Recognition of a Holdemania massiliensis receiver domain protein by a minibinder

The target is a cyclic-phosphate processing receiver domain-containing protein from Holdemania massiliensis, and its designed partner is a helical minibinder of 63 residues.

Target sequence: MTKQRCLYLDDLRLPQYDSSLKNCKFALAKTVSQAQQFFSENTYDLVSLDYDLGTPQTGYDFCLWLVHQPQAVDLKQIVLHTDSHYGRANMLSLLTWKLPSVPIVIEPHSIQM

Starting binder sequence: NKNAFKERFKQMSIEDLIEGAIDNAIILIEYLKTGKAPDGVDIKQTIKFLIQAIEYLKEEAEQ

Predicted starting complex, target first:
Amino acid sequence: MTKQRCLYLDDLRLPQYDSSLKNCKFALAKTVSQAQQFFSENTYDLVSLDYDLGTPQTGYDFCLWLVHQPQAVDLKQIVLHTDSHYGRANMLSLLTWKLPSVPIVIEPHSIQM
Amino acid sequence: NKNAFKERFKQMSIEDLIEGAIDNAIILIEYLKTGKAPDGVDIKQTIKFLIQAIEYLKEEAEQ
């Protein structure tokens, strides 16, 4: 079976081996600008998002940009892997309004085994 | 329309929906205590999410 492609946005961490993403081929982005470039230049099945990126821009800022991209509706799933309650609430609310057809999973990095 | 919330909640596990509701409740609590929301947070949407999530969970619990 062909591996799904996942854009993974996190400035410090890597996808955990036994997560729901275990069978993915990853593009690893550390900044919003890098994630935007990867998403514009490639086709992805999944995105997995942190919130706090150690910069003024956050995973929420990536979501603000993402919801205007025509290919965003083709995503099979968005994973919110941040441990931030604020980041998850903000991103979940935005994506519920702007990308209601794209499934969302909450899988914090700290819970992944 | 309310359909977006219902469609979102149907695709989420009950566990994830409750976690999302808890996240929104934490934001609301901090707003009520301090008068400040995090940058980019719309408190009206936070409250709307909570109301819709509670109504959905109430219906699930009553079945």
């Amino acid at each position: 079976m062909t591996k799904q492609r996942c854009l993974y946005l996190d400035d410090l961490r890597l996808p955990q081996y036994d997560s729901s993403l275990k069978n993915c081929k990853f593009a690893l982005a550390k900044t919003v600008s890098q994630a935007q470039q990867f998403f514009s230049e490639n086709t992805y099945d999944l995105v997995s998002l942190d919130y706090d990126l150690g910069t003024p821009q956050t995973g929420y800022d990536f979501c603000l940009w993402l919801v205007h991209q025509p290919q965003a509706v083709d995503l099979k799933q968005i994973v919110l892997h941040t441990d931030s309650h604020y980041g998850r609430a903000n991103m979940l609310s935005l994506l519920t309004w702007k990308l209601p057809s794209v499934p969302i999973v909450i899988e914090p990095h700290s819970i992944q085994m | 329309n309310k359909n977006a919330f219902k469609e979102r909640f149907k695709q989420m596990s009950i566990e994830d929906l409750i976690e999302g509701a808890i996240d929104n409740a934490i934001i609301l609590i901090e707003y009520l205590k301090t008068g400040k929301a995090p940058d980019g947070v719309d408190i009206k949407q936070t409250i709307k999410f909570l109301i819709q999530a509670i109504e959905y969970l109430k219906e699930e619990a009553e079945q």

The site on the target comprises a helical stretch from H85 to W97, a loop from L99 to P103, and a strand from I104 to I106. In the starting model, the binder's first helix lies by the target's T96, loop and strand. Its second helix runs from the target's I106 to H85, Y86 and R88, and its third meets the target's L92 and W97. Every structure and every effect on binding described here comes from computation, not experiment.

Each design is made from, and compared with, the best one so far, called the incumbent. Mutations always refer to the binder.

1. The M12F variant is set against the starting design, and its predicted binding is far inferior. The binder's M12, in the loop after the first helix, rests against the target's L92. With phenylalanine there, the complex cannot be modelled reliably. Both side chains are hydrophobic, so the difficulty may be shape: a flexible methionine can adapt to a space that a rigid ring cannot. The starting design remains the incumbent.

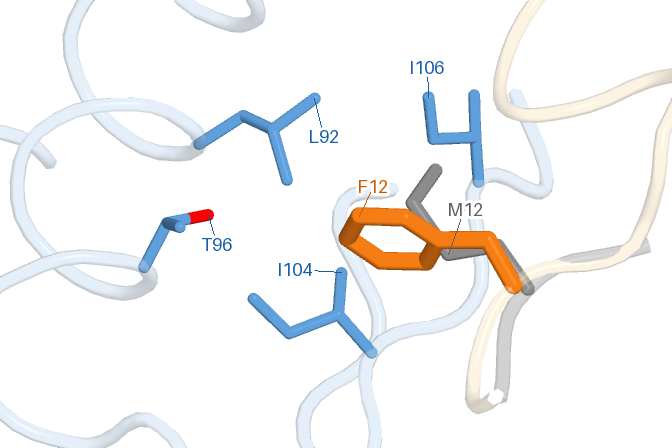
M12F, overlaid on the incumbent's pose near target L92, T96, I104 and I106, with the old side chain in gray, the new one in orange and target residues in blue. Dashes in these pictures mark polar contacts in a single prediction; some don't hold up in repeat predictions, and the text doesn't count them.

2. With R8F applied, binding to the target is predicted to be reduced. From the binder's first helix, R8 hydrogen-bonds to target T96 and to the backbone of target L95, L99 and V102, while lying against T96 and I104. The variant has no dependable pose, but a phenyl ring cannot donate such bonds, and their loss is a likely cause. The mutation is dropped.

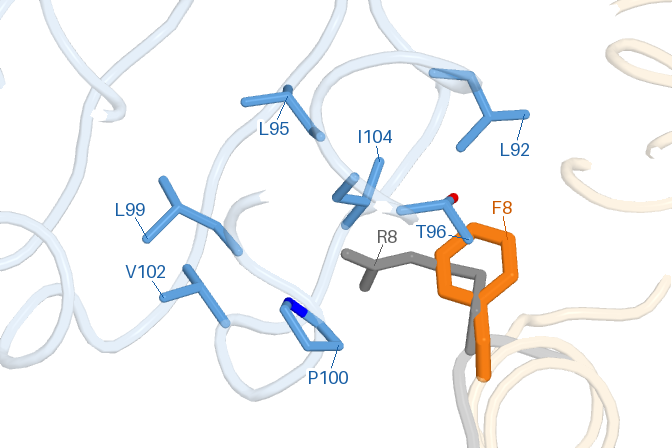
R8F, overlaid on the incumbent's pose among target L95, T96, L99, V102 and I104.

3. For the N24H+I27V variant, the prediction is that it binds the target far better. Both positions lie in the binder's second helix. Where N24 only grazes target A89 and S93, H24 settles against target A89 and L92 and hydrogen-bonds to S93 and the backbone of A89. The smaller V27 keeps the contact that I27 makes with target Y86 but gives up A89, and elsewhere the binder's R8 gains contact with target P100. An imidazole offers both a flat surface and polar nitrogens, which plausibly suits this mixed patch, although neither mutation is tested alone. This design becomes the incumbent.

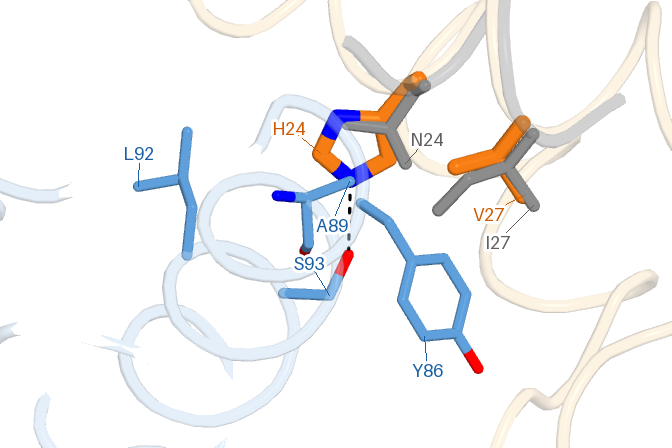
N24H+I27V beside target Y86, A89, L92 and S93.

4. Carrying R8K+D23G, the binder is greatly impaired in predicted binding relative to the new incumbent. D23, in the binder's second helix, forms a salt bridge with target R88 and a hydrogen bond with target H85, and it fits against both and against A89. Glycine has no side chain for this work, while lysine keeps the charge of binder R8 but lacks its broad array of hydrogen-bond donors. No reliable complex emerges, and the blame cannot be divided. Neither mutation is kept.

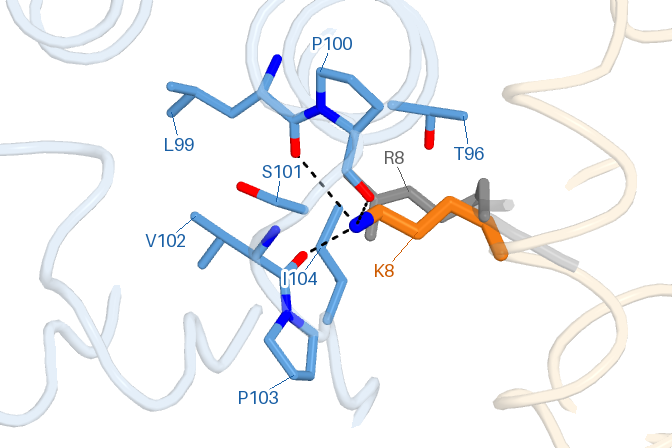
R8K beside target T96, L99, P100, V102 and I104.

5. Put simply, E19D+D23E is expected to make this binder hold the target much less tightly. In the incumbent, E19 and D23 lie a turn apart on the second helix, and each forms a salt bridge with target R88. The exchange preserves charge but shortens one side chain and lengthens the other. The new contacts are uncertain, yet the result suggests that the placement of the carboxylates matters. The incumbent stands.

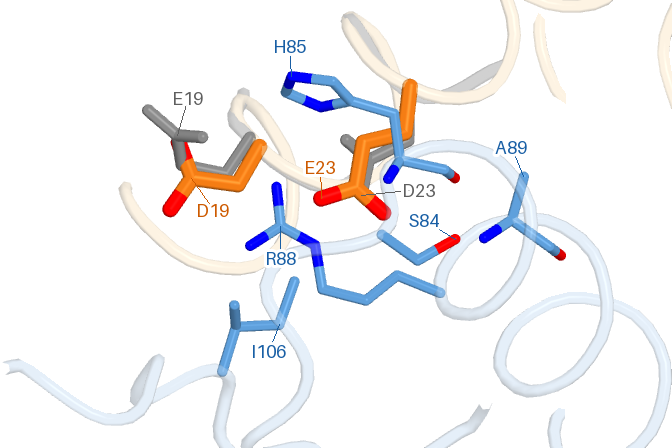
E19D+D23E, overlaid on the incumbent's pose near target H85, R88, A89 and I106.

6. The point to note about A4K is that it leaves the computed interaction with the target about the same. A4, in the binder's first helix, touches target P100. Lysine retains that contact, reaches target W97 and hydrogen-bonds to its backbone. The added contacts bring no clear benefit, perhaps because ordering and desolvating a long, charged side chain costs about as much as they return. Alanine is retained.

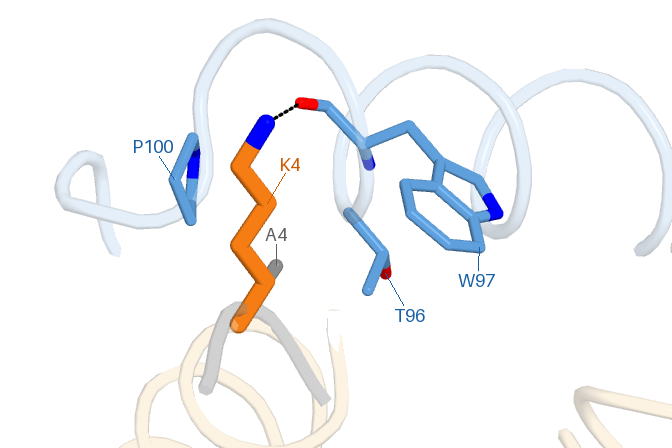
A4K beside target T96, W97 and P100.

7. The D23E variant is set against the incumbent, and its modelled binding is far inferior. With binder E19 intact, this design isolates half of the earlier exchange, and it too lacks a trustworthy pose. One extra methylene presumably carries the carboxylate past the point where aspartate engages both H85 and R88 of the target. The mutation is discarded.

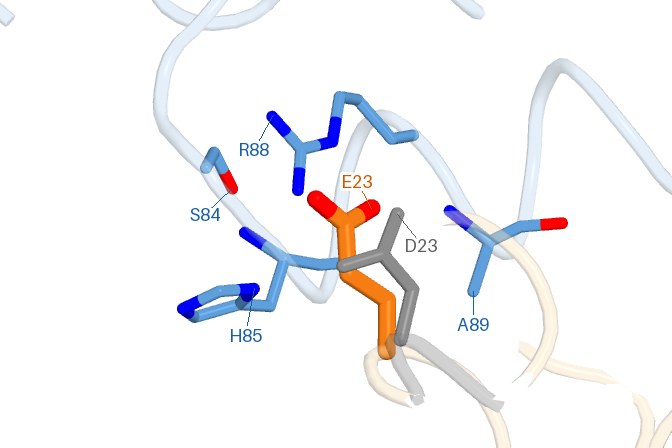
D23E, overlaid on the incumbent's pose near target S84, H85, R88 and A89.

8. With A4V+D23N applied, predicted binding is sharply reduced. Valine puts a branched side chain, less favorable in a helix, where the binder's A4 meets target P100. Asparagine keeps roughly the shape of binder D23 but removes the charge that pairs with target R88. The binder cannot be placed with confidence, and this design alone does not show which mutation is responsible. Both are set aside.

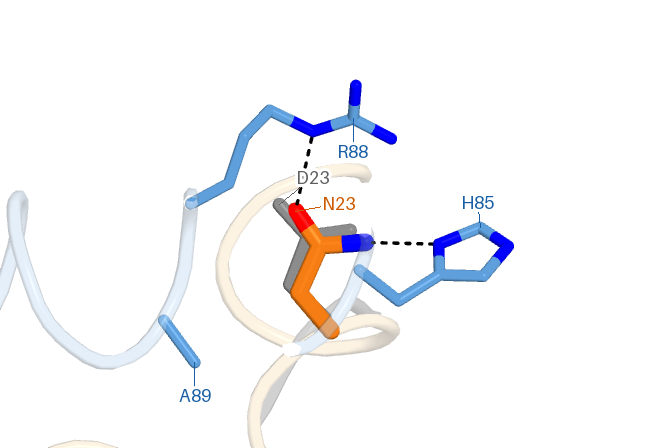
The D23N mutation of this pair, beside target H85, R88 and A89.

9. As for the D23L variant, it is computed to bind the target far worse. Leucine branches at the same carbon as aspartate, but it can form neither the salt bridge to target R88 nor the hydrogen bond to target H85. No secure pose is obtained, and hydrophobic bulk appears to be a poor substitute at this polar spot. The incumbent is unchanged.

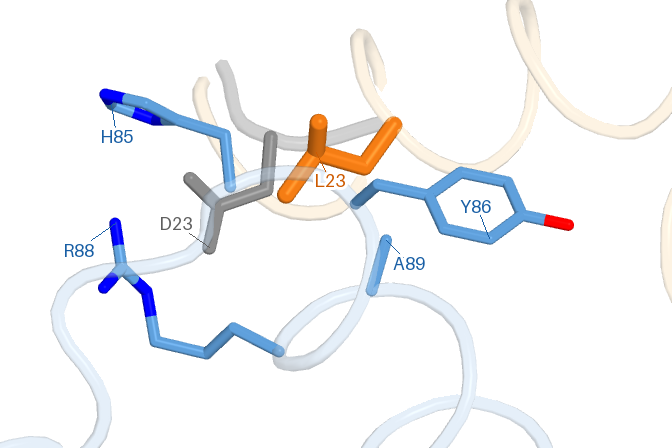
D23L beside target H85, Y86, R88 and A89.

10. Carrying D23Q, the binder is severely impaired in modelled binding relative to the incumbent. Glutamine can still form hydrogen bonds, but it is neutral and longer than aspartate. Its contacts are unresolved, though it probably lacks both the attraction to target R88 and the close fit beside target H85. Aspartate stays.

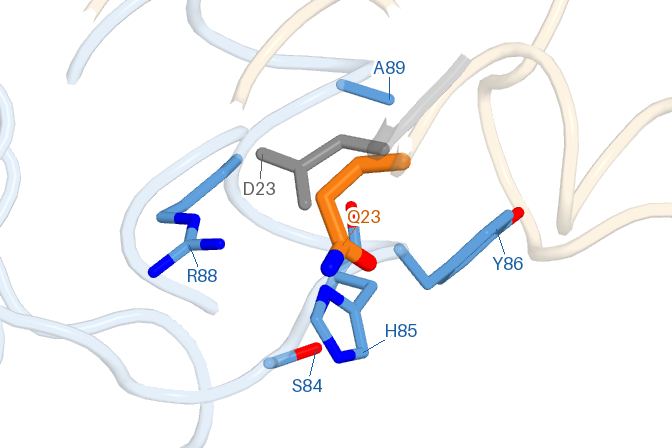
D23Q, overlaid on the incumbent's pose near target H85, Y86, R88 and A89.

11. In short, D16I+Q45V is predicted to make the binder adhere much less tightly. D16, early in the binder's second helix, lies against target I106 and hydrogen-bonds to its backbone, while Q45, in the third helix, leans on target W97. Isoleucine's side chain cannot make that bond, and valine may be too short to reach the tryptophan. With no credible pose and no separate test, either loss could be decisive. The pair is not carried forward.

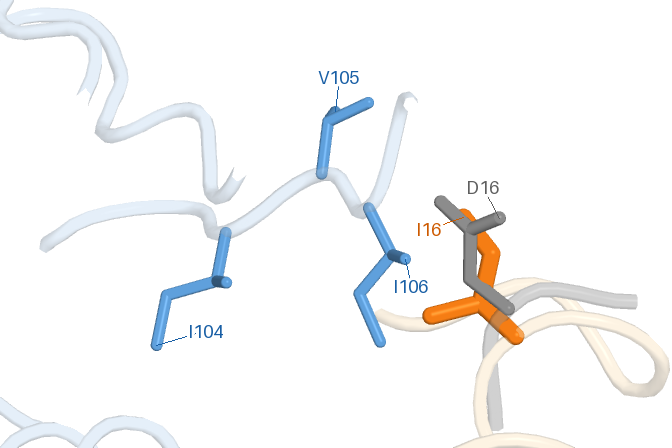
D16I beside target I104, V105 and I106.

12. The essential fact about D23N is that it greatly weakens the predicted interaction. Without A4V alongside it, the mutation still leaves the complex ill defined. Because the amide is nearly the size of the carboxylate it replaces, this is the clearest indication that the negative charge facing target R88 matters. The incumbent holds.

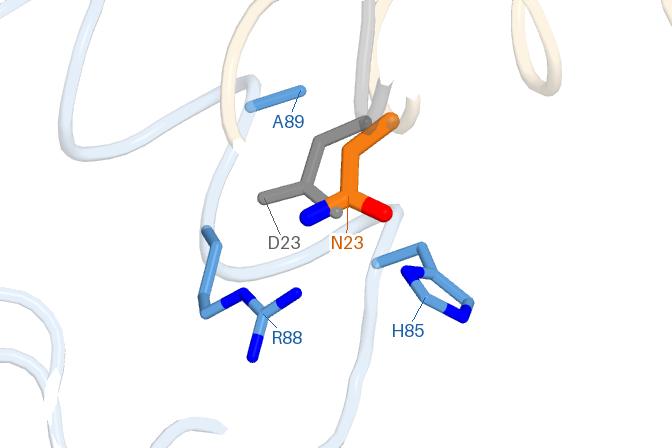
D23N, overlaid on the incumbent's pose near target H85, R88 and A89.

13. The R8G variant is compared with the incumbent, and its computed binding proves far inferior. Glycine removes the side chain that bonds to the target's backbone and lies against target T96, P100 and I104. It may also loosen the binder's first helix. In the absence of a reliable model, the two explanations cannot be separated, and the mutation is dropped.

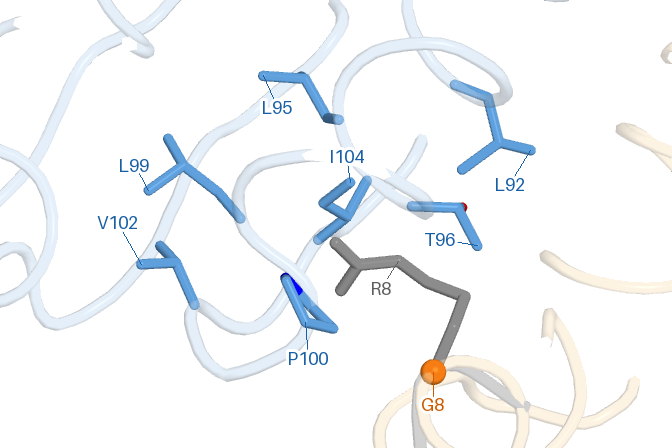
R8G, overlaid on the incumbent's pose among target L95, T96, L99, P100, V102 and I104.

14. With Q11F+D23F applied, binding is expected to be greatly reduced. Q11, in the binder's first helix, touches target P103 and hydrogen-bonds to the backbone of target I104, while binder D23 engages target H85 and R88. Where the two rings would sit is unknown. Given the other substitutions at position 23, loss of the aspartate could suffice, so little can be concluded about Q11F. Neither is adopted.

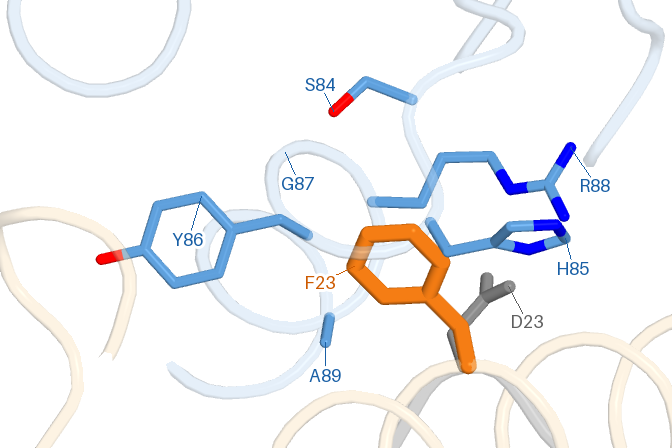
D23F, overlaid on the incumbent's pose near target H85, Y86, R88 and A89.

15. For the R8Q variant, the prediction is that it binds the target better. Glutamine gives up arginine's hydrogen bonds to target L95, T96 and L99 and its contact with target P100. It still lies against target T96 and I104, keeps the bond to the backbone of V102 and adds one to that of I104. Meanwhile binder Q11 loses its own bond to target I104, and binder F49 gains contact with target S93. An amide both donates and accepts hydrogen bonds, so it may complement this exposed backbone better than arginine, whose side chain only donates. Positive charge is evidently dispensable here. This design becomes the incumbent.

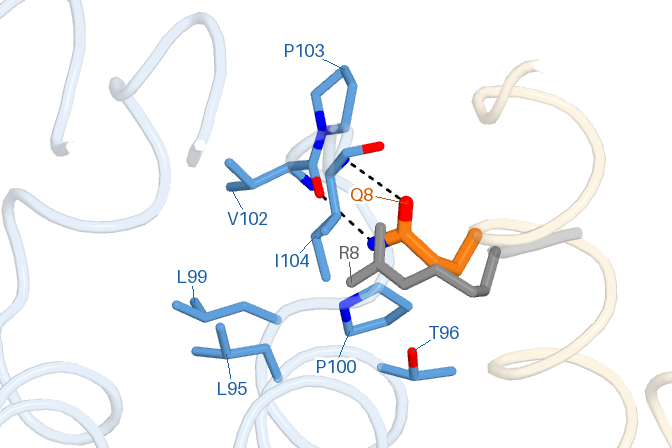
R8Q among target L95, T96, L99, V102 and I104.

16. Carrying E7Y+Q8A, the binder is heavily impaired in predicted binding relative to the incumbent. In the binder's first helix, E7 lies along target P100 and S101, and tyrosine replaces it with a bulky ring. Alanine cannot reproduce the side-chain bonds from binder Q8 to target V102 and I104. That loss would agree with the results for R8F and R8G, but the pose is uncertain and E7Y may contribute. Both are discarded.

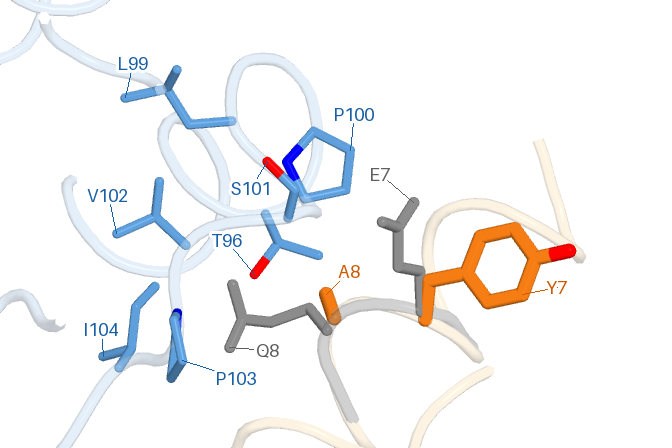
E7Y+Q8A, overlaid on the incumbent's pose near target T96, P100, S101, V102 and I104.

The best design overall is design 15, which carries R8Q+N24H+I27V. Its interface is modelled with confidence, and it is predicted to bind far better than the starting design.

Final binder sequence: NKNAFKEQFKQMSIEDLIEGAIDHAIVLIEYLKTGKAPDGVDIKQTIKFLIQAIEYLKEEAEQ

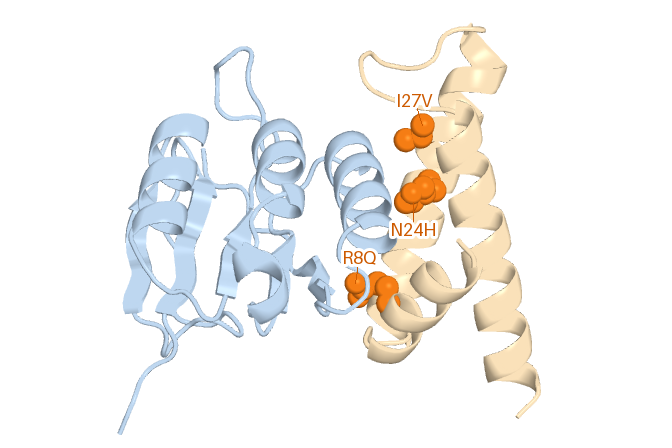
The final complex, with the target in pale blue, the binder in pale orange and the side chains changed by R8Q+N24H+I27V as orange spheres.

Against this target, the predictions favor precisely placed polar side chains. The clearest preference is for aspartate at binder position 23, facing target H85 and R88, where both charge and length appear to count. At position 8 they favor a side chain that hydrogen-bonds to the target's backbone, with glutamine ahead of arginine. Histidine at 24 and valine at 27 are favored as a pair along the target's helix.

Around these, the best model retains binder E19 paired with target R88, binder D16 bonded to the backbone of target I106, and hydrophobic contacts from binder F5, M12 and F49 across target L92, T96 and W97. Of these, only M12 is tested alone, and its flexible chain is preferred to phenylalanine. The predictions argue against lengthening or neutralizing the binder's D23 and against phenylalanine or glycine at position 8, and they give no clear reward for the extra contacts of lysine at position 4.